Fitting a minibinder to ribonuclease P protein component 1

How can one small protein cover greasy side chains, pair with exposed backbone and accommodate negative charge, all on the same patch? That is the problem posed by this site on ribonuclease P protein component 1 from Acidiplasma.

Target sequence: MINNDIYLQEFIGNYIEVISSSNNNNIGLHGYVVDETKNTLIIDHSGKQKVVPKAYSKFRIWISGNPYDLEGSLIIMKPEDRTKEKKKIFKKLRRND

Starting binder, 87 residues: SRELRELLEDIYNKLEGMHEEAKRTGKEVEVNAKMGMRVILKREPDGTYTLRLVRPGVDVSARTPSVLVSLRIAFNLAKRRIKRLAQ

Structure prediction before any mutation:
């Protein structure tokens, strides 16, 4: 796990908040990530599992007590594939900055 | 799989007792579950719960304020490792 590369981190077990979403009902959802698929994060929100699409969403994730913002459109891939997709993720991050 | 579902249910059935004992004593509580899985629960000084799942090739844990959330996290991590080891 690369400490300085949040897009390559294991999201399961970390606290997360939905800070932007095309579905207004998802904004403000927060809790621990309990699972992840190619297209979704599954979070425990107040004792209930919520399936949140990665697309058109922005998340705030806390890693070692520090918040980081994640663009959901950059992580639409299986969690085990993120290392292989590193160049694609970082290319999009450079272009958007 | 059926085996992983039965494992999770086995742990769920034991979890209330583990939770009550960990909360009462402040000590680690360990039980054996199906598939040779050791389940270890500790209530931390800050009131969070660490749940650890251990078997050959698998040693995962999660720490949250909720015993159930800690189990769900640790179990999903264990499930992924069990599936990879079967490849």

Every structure and outcome here comes from prediction, and nothing is measured. The binder meets the target through its second helix and the strand and loop just before it. Swaps always refer to binder residues, and each design is made from, and compared with, the best so far, called the template.

Problem. Loop residue P65 rests on the target's Y32. In the second helix, L77 touches the target's I12, while R80 forms a salt bridge with its D35, hydrogen-bonds to its E36 backbone and leans on its P79. What happens to binding with P65V, L77A and R80K?

Solution. It likely falls sharply, and no reliable complex emerges. Lysine keeps the charge but lacks arginine's reach and broad hydrogen-bonding head, alanine covers less surface, and valine loosens the loop. Any of these could be responsible.

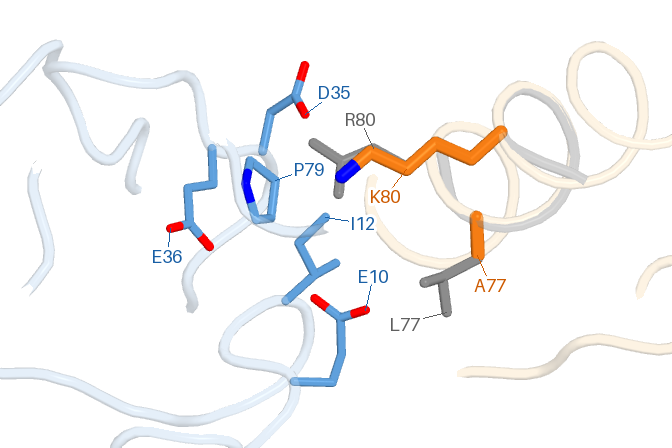
R80K and L77A overlaid on the template's pose near target I12, D35, E36 and P79, with old side chains gray, new ones orange and target residues blue. Each close-up shows one of several predicted models, with close polar atoms joined by dashes; the text follows the consensus of the predictions, so the two can differ.

Problem. Characterise the outcome of P65W and L77K, which replace the proline against target Y32 and the leucine against target I12.

Solution. Predicted binding is severely impaired, with no trustworthy placement. Tryptophan may be too bulky for the loop, and lysine brings charge to a greasy contact.

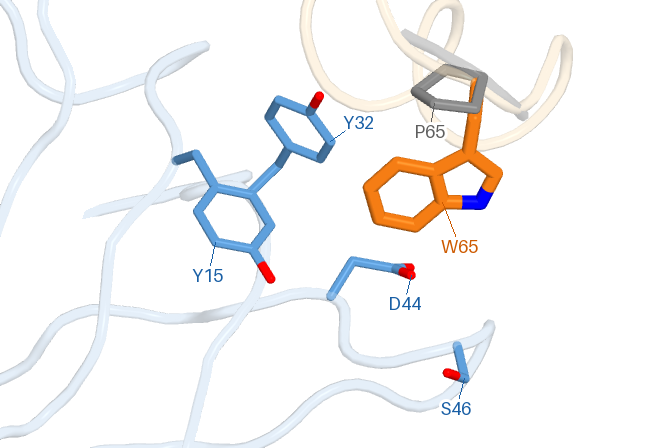
P65W beside target Y15, Y32, D44 and S46.

Problem. In the second helix, I73 nestles against target I12, G13 and V34, and N76 hydrogen-bonds to the target's V34 backbone and touches its D35. R80 holds its salt bridge. Do I73H, N76Y and R80Y make a better or a worse binder?

Solution. A far worse one, by prediction, with no dependable pose. Three rings may not fit where a nonpolar contact and well-aimed polar bonds stood.

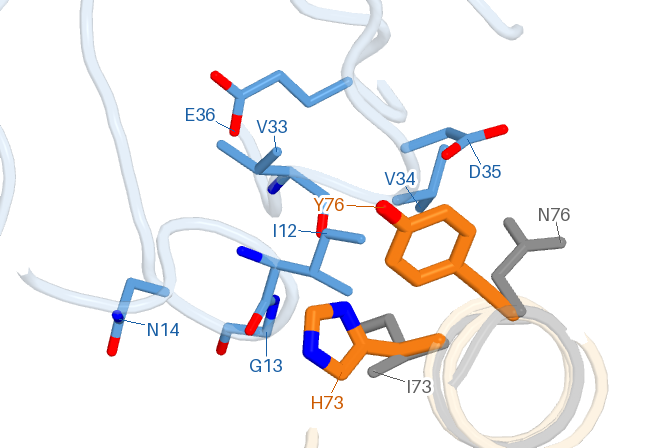
I73H and N76Y overlaid on the template's pose near target I12, G13, V34 and D35.

Problem. G57 lies in a loop without steady target contact, and R72, in the second helix, only grazes target V34 and Q49. Where does the design with G57L and R72I land relative to the template?

Solution. Above it in predicted binding, so it becomes the template. I72 settles against target V34, while L57 makes no lasting contact. A compact hydrocarbon plausibly suits valine better than a long charged chain does, though L57 may contribute indirectly.

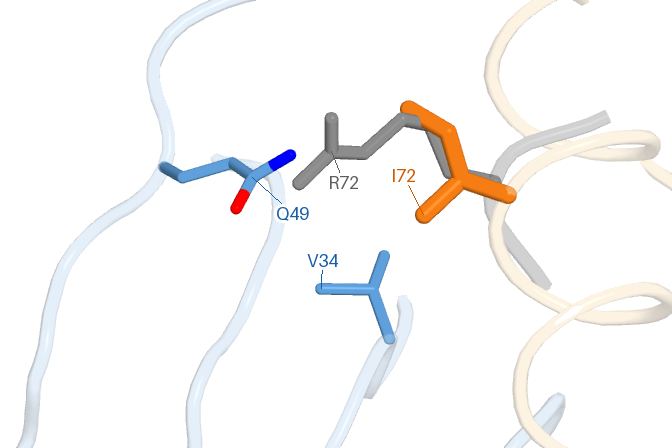
R72I beside target V34 and Q49.

Problem. P65 still sits on target Y32, and N76 still bonds to the backbone of target V34. What happens to binding with P65S and N76Q?

Solution. It likely drops steeply, and the pose becomes uncertain. Glutamine keeps the amide, but its extra carbon may overshoot the backbone partner. Serine also gives up proline's rigidity and nonpolar ring.

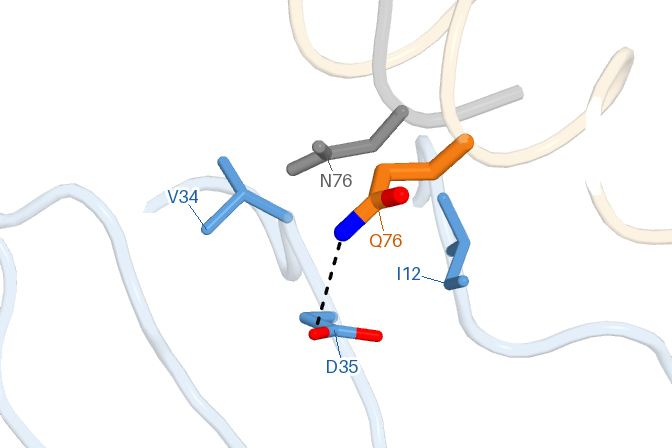
N76Q beside target I12, V34 and D35.

Problem. I72 touches target V34, and R80 now reaches target I12 as well as D35, E36 and P79. Characterise the outcome of I72L and R80D.

Solution. Predicted binding is greatly impaired, with no convincing complex. Aspartate would face the acidic target D35 in place of a salt bridge, making it the likelier culprit, although leucine is not tested alone.

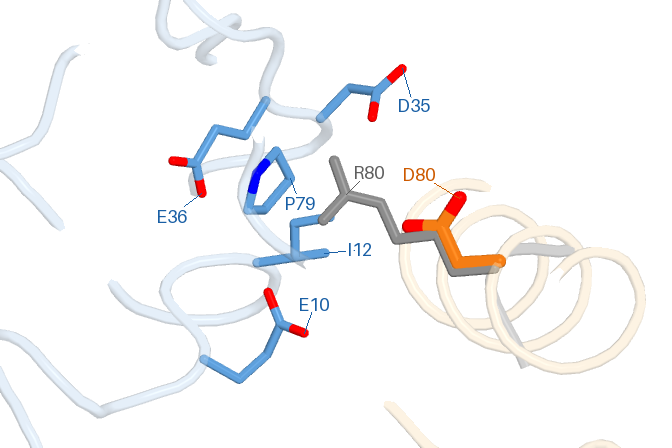
R80D overlaid on the template's pose near target E10, I12, D35, E36 and P79.

Problem. E9 and H19 belong to the first helix, and neither has a steady target contact. Do E9K and H19F make a better or a worse binder?

Solution. A better one, the prediction says, and both swaps enter the template. Neither new residue engages the target, so contacts do not explain the gain. An effect on the binder's own fold or overall charge is possible.

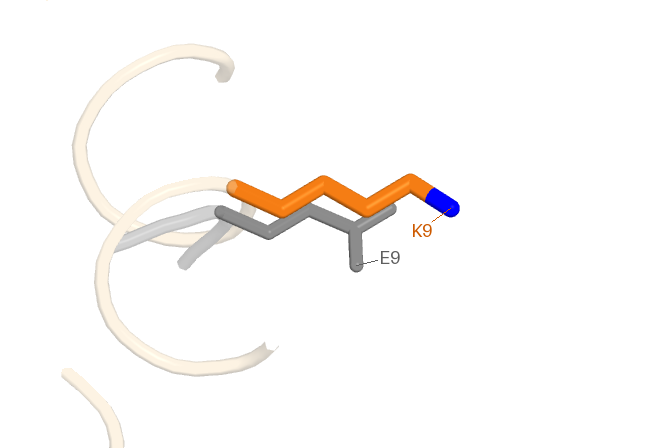
E9K, with no target residue near enough to draw.

Problem. I72 meets the side of target V34, and N76 bonds to that residue's backbone. Where does the design with I72V and N76H land?

Solution. Far below the template in predicted binding, without a reliable pose. Valine offers less surface, and histidine's ring may be unable to reproduce asparagine's hydrogen-bond geometry.

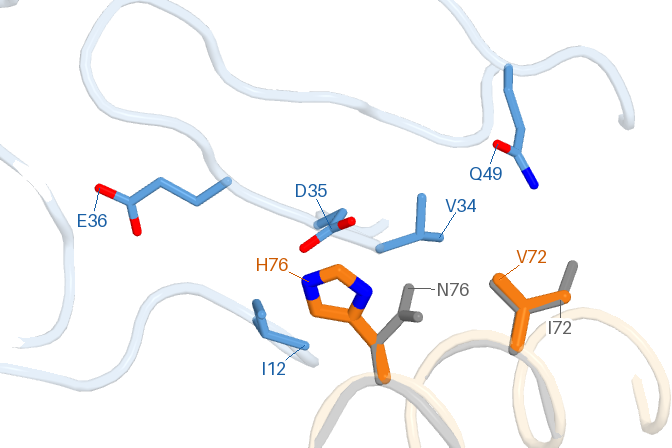
N76H and I72V overlaid on the template's pose near target V34, D35 and Q49.

Problem. R63, in the fourth strand, just brushes target Y32, while N76 supplies the bond to target V34. What happens to binding with R63W and N76Y?

Solution. It likely plunges, and the binder cannot be placed with confidence. Glutamine, histidine and tyrosine at 76 have all accompanied large losses, which suggests a need for asparagine's short amide, though each came with other swaps.

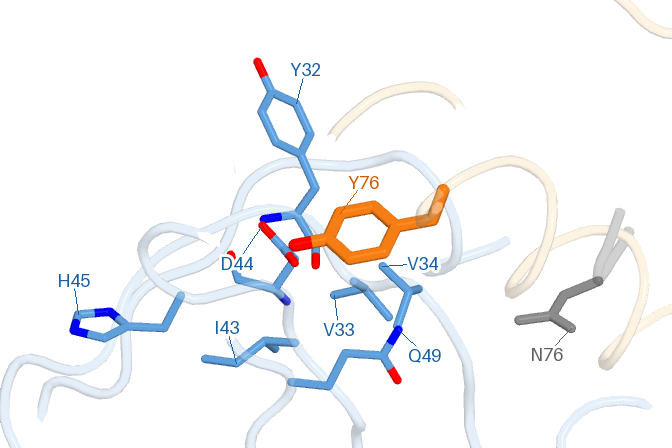
N76Y overlaid on the template's pose near target Y32, V34, D44 and Q49.

Problem. R5 in the first helix and P45 in a loop have no steady target partners, whereas I72 lies against target V34. Characterise the outcome of R5K, P45K and I72K.

Solution. Predicted binding is impaired. K72 keeps the contact with target V34 and even adds a salt bridge to target D44, while K5 and K45 stay out of contact. An exposed ion pair may not repay the loss of isoleucine's snug fit, or losing P45 may unsettle the binder.

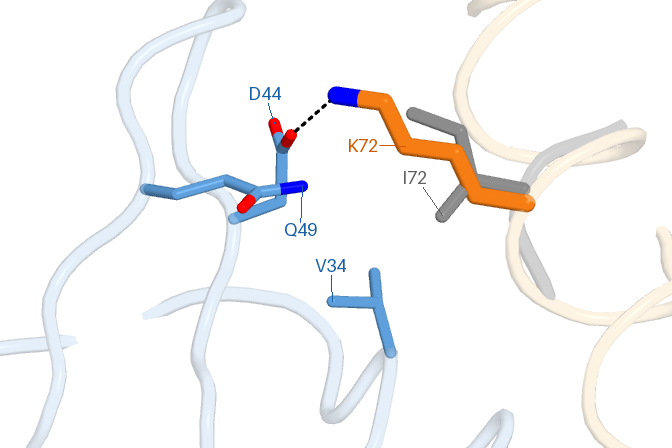
I72K beside target V34, D44 and Q49.

Problem. R5 and N13 in the first helix, and A62 in the fourth strand, all lack steady contact with the target. Do R5K, N13D and A62G make a better or a worse binder?

Solution. A better one, as modelled, and all three carry into the template. None gains a target contact, so the cause is unclear. R5K appears here too, making it a less likely source of the previous loss.

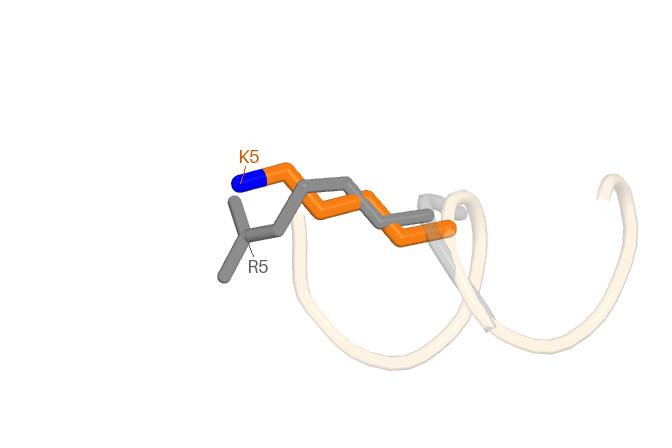
R5K, with no target residue close enough to show.

Problem. E16 in the first helix, and I40 and R43 in the second strand, have no regular hold on the target. Where does the design with E16L, I40R and R43L land?

Solution. About on par in predicted binding, so the template stands. The new side chains find no target partners. R80 loses its touch on target I12, apparently at little cost.

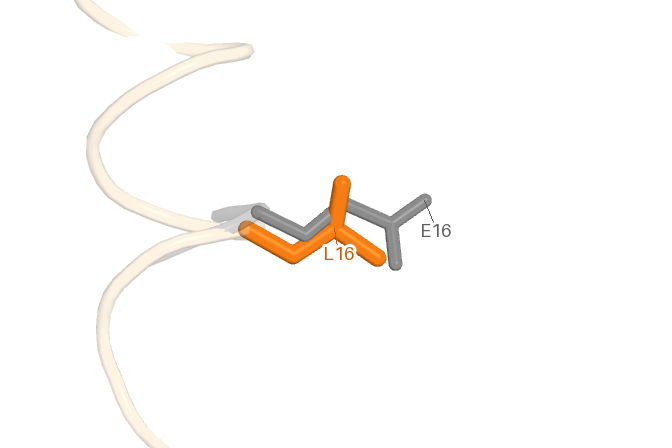
E16L, with no target residue within drawing range.

Problem. V54 and V58, in the third and fourth strands, make no lasting target contact. What happens to binding with V54I and V58I?

Solution. It likely stays put, and the template is kept. Neither isoleucine engages the target, and each retains the branched shape that generally suits a strand.

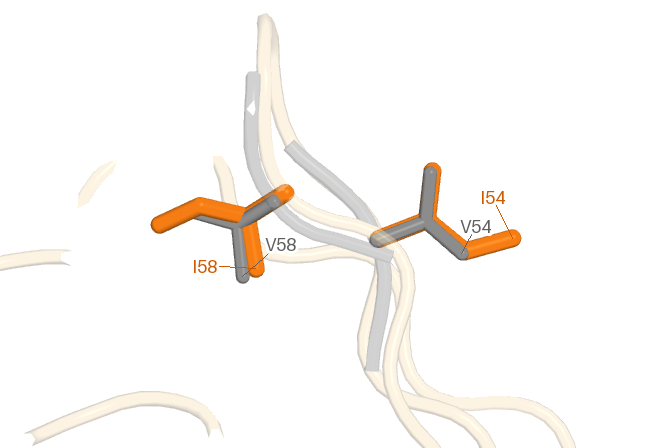
V54I and V58I, with no target residue nearby to draw.

Problem. P65 touches target Y32, I73 covers target I12, G13 and V34, and R80 bonds to target D35 and E36. Characterise the outcome of P65I, I73Q and R80M.

Solution. Predicted binding is badly impaired, leaving no credible pose. Methionine has length but cannot form a salt bridge, glutamine puts a polar group on a greasy patch, and isoleucine lacks proline's backbone constraint. Their shares cannot be separated.

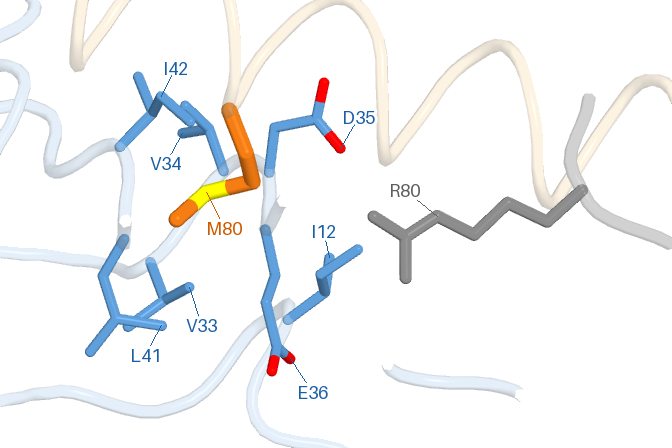
R80M overlaid on the template's pose near target I12, V34, D35 and E36.

Problem. V67 and L68 sit early in the second helix, without steady target contacts. Do V67P and L68N make a better or a worse binder?

Solution. Neither; predicted binding stays comparable, and the template is unchanged. The new residues also stay off the target. Proline often breaks helices but is probably tolerated so near the start of one.

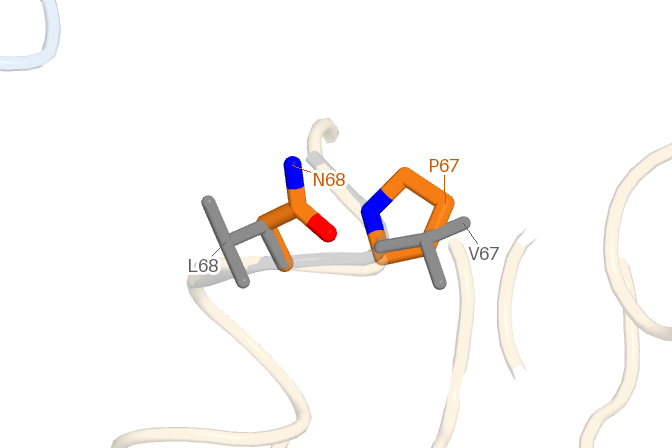
V67P and L68N, with no target residue close enough to include.

Problem. The binder's D10, in the first helix, and K34, in the first strand, have no consistent target contact. Where does the design with D10E and K34I land?

Solution. Far below the template in predicted binding, with no secure pose. The contacts offer no explanation, though a disturbance to the binder's fold is conceivable.

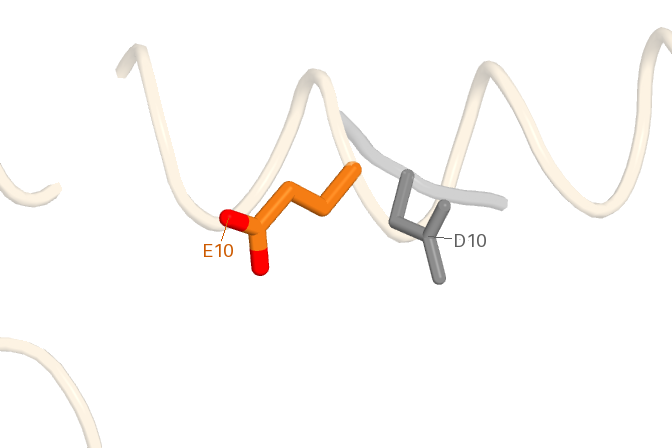
D10E overlaid on the template's pose, with no target residue near enough to draw.

The best design overall carries R5K, E9K, N13D, H19F, G57L, A62G and R72I. It is predicted to bind far better than the starting design, through a confidently modelled interface.

Final sequence: SRELKELLKDIYDKLEGMFEEAKRTGKEVEVNAKMGMRVILKREPDGTYTLRLVRPLVDVSGRTPSVLVSLIIAFNLAKRRIKRLAQ

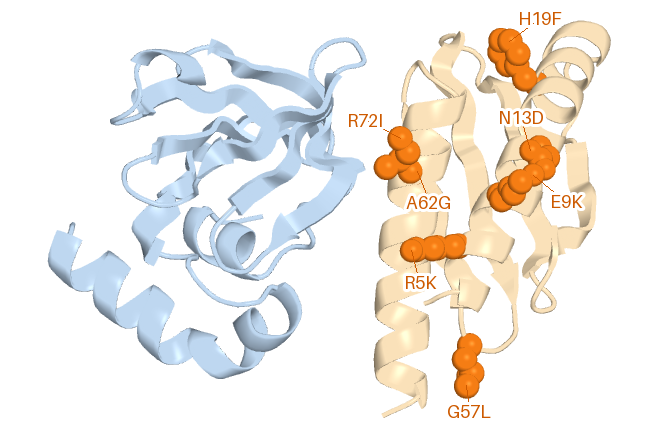
The whole final complex, with the target pale blue, the binder pale orange and side chains changed from the start as orange spheres.

So what does this target want? The predictions favor a nonpolar face on the second helix: I72 against target V34, I73 over target I12, G13 and V34, and L77 against target E10 and I12. Beside it, the binder's T64 and rigid P65 meet target Y32, and V69 rests on target D44. They also favor keeping a short amide, N76, for the target's V34 backbone, and arginine at 80, which pairs with target D35, bonds to the E36 backbone and lies against I12 and P79.

The predictions argue against replacing P65, N76 or R80, even with close relatives, against polar side chains at 73, against shrinking or charging 77, and against trading I72 for a salt bridge. Because swaps always come in groups, these preferences remain inferences. Positions away from the interface also deserve care, since changes there accompany both predicted gains and a large predicted loss.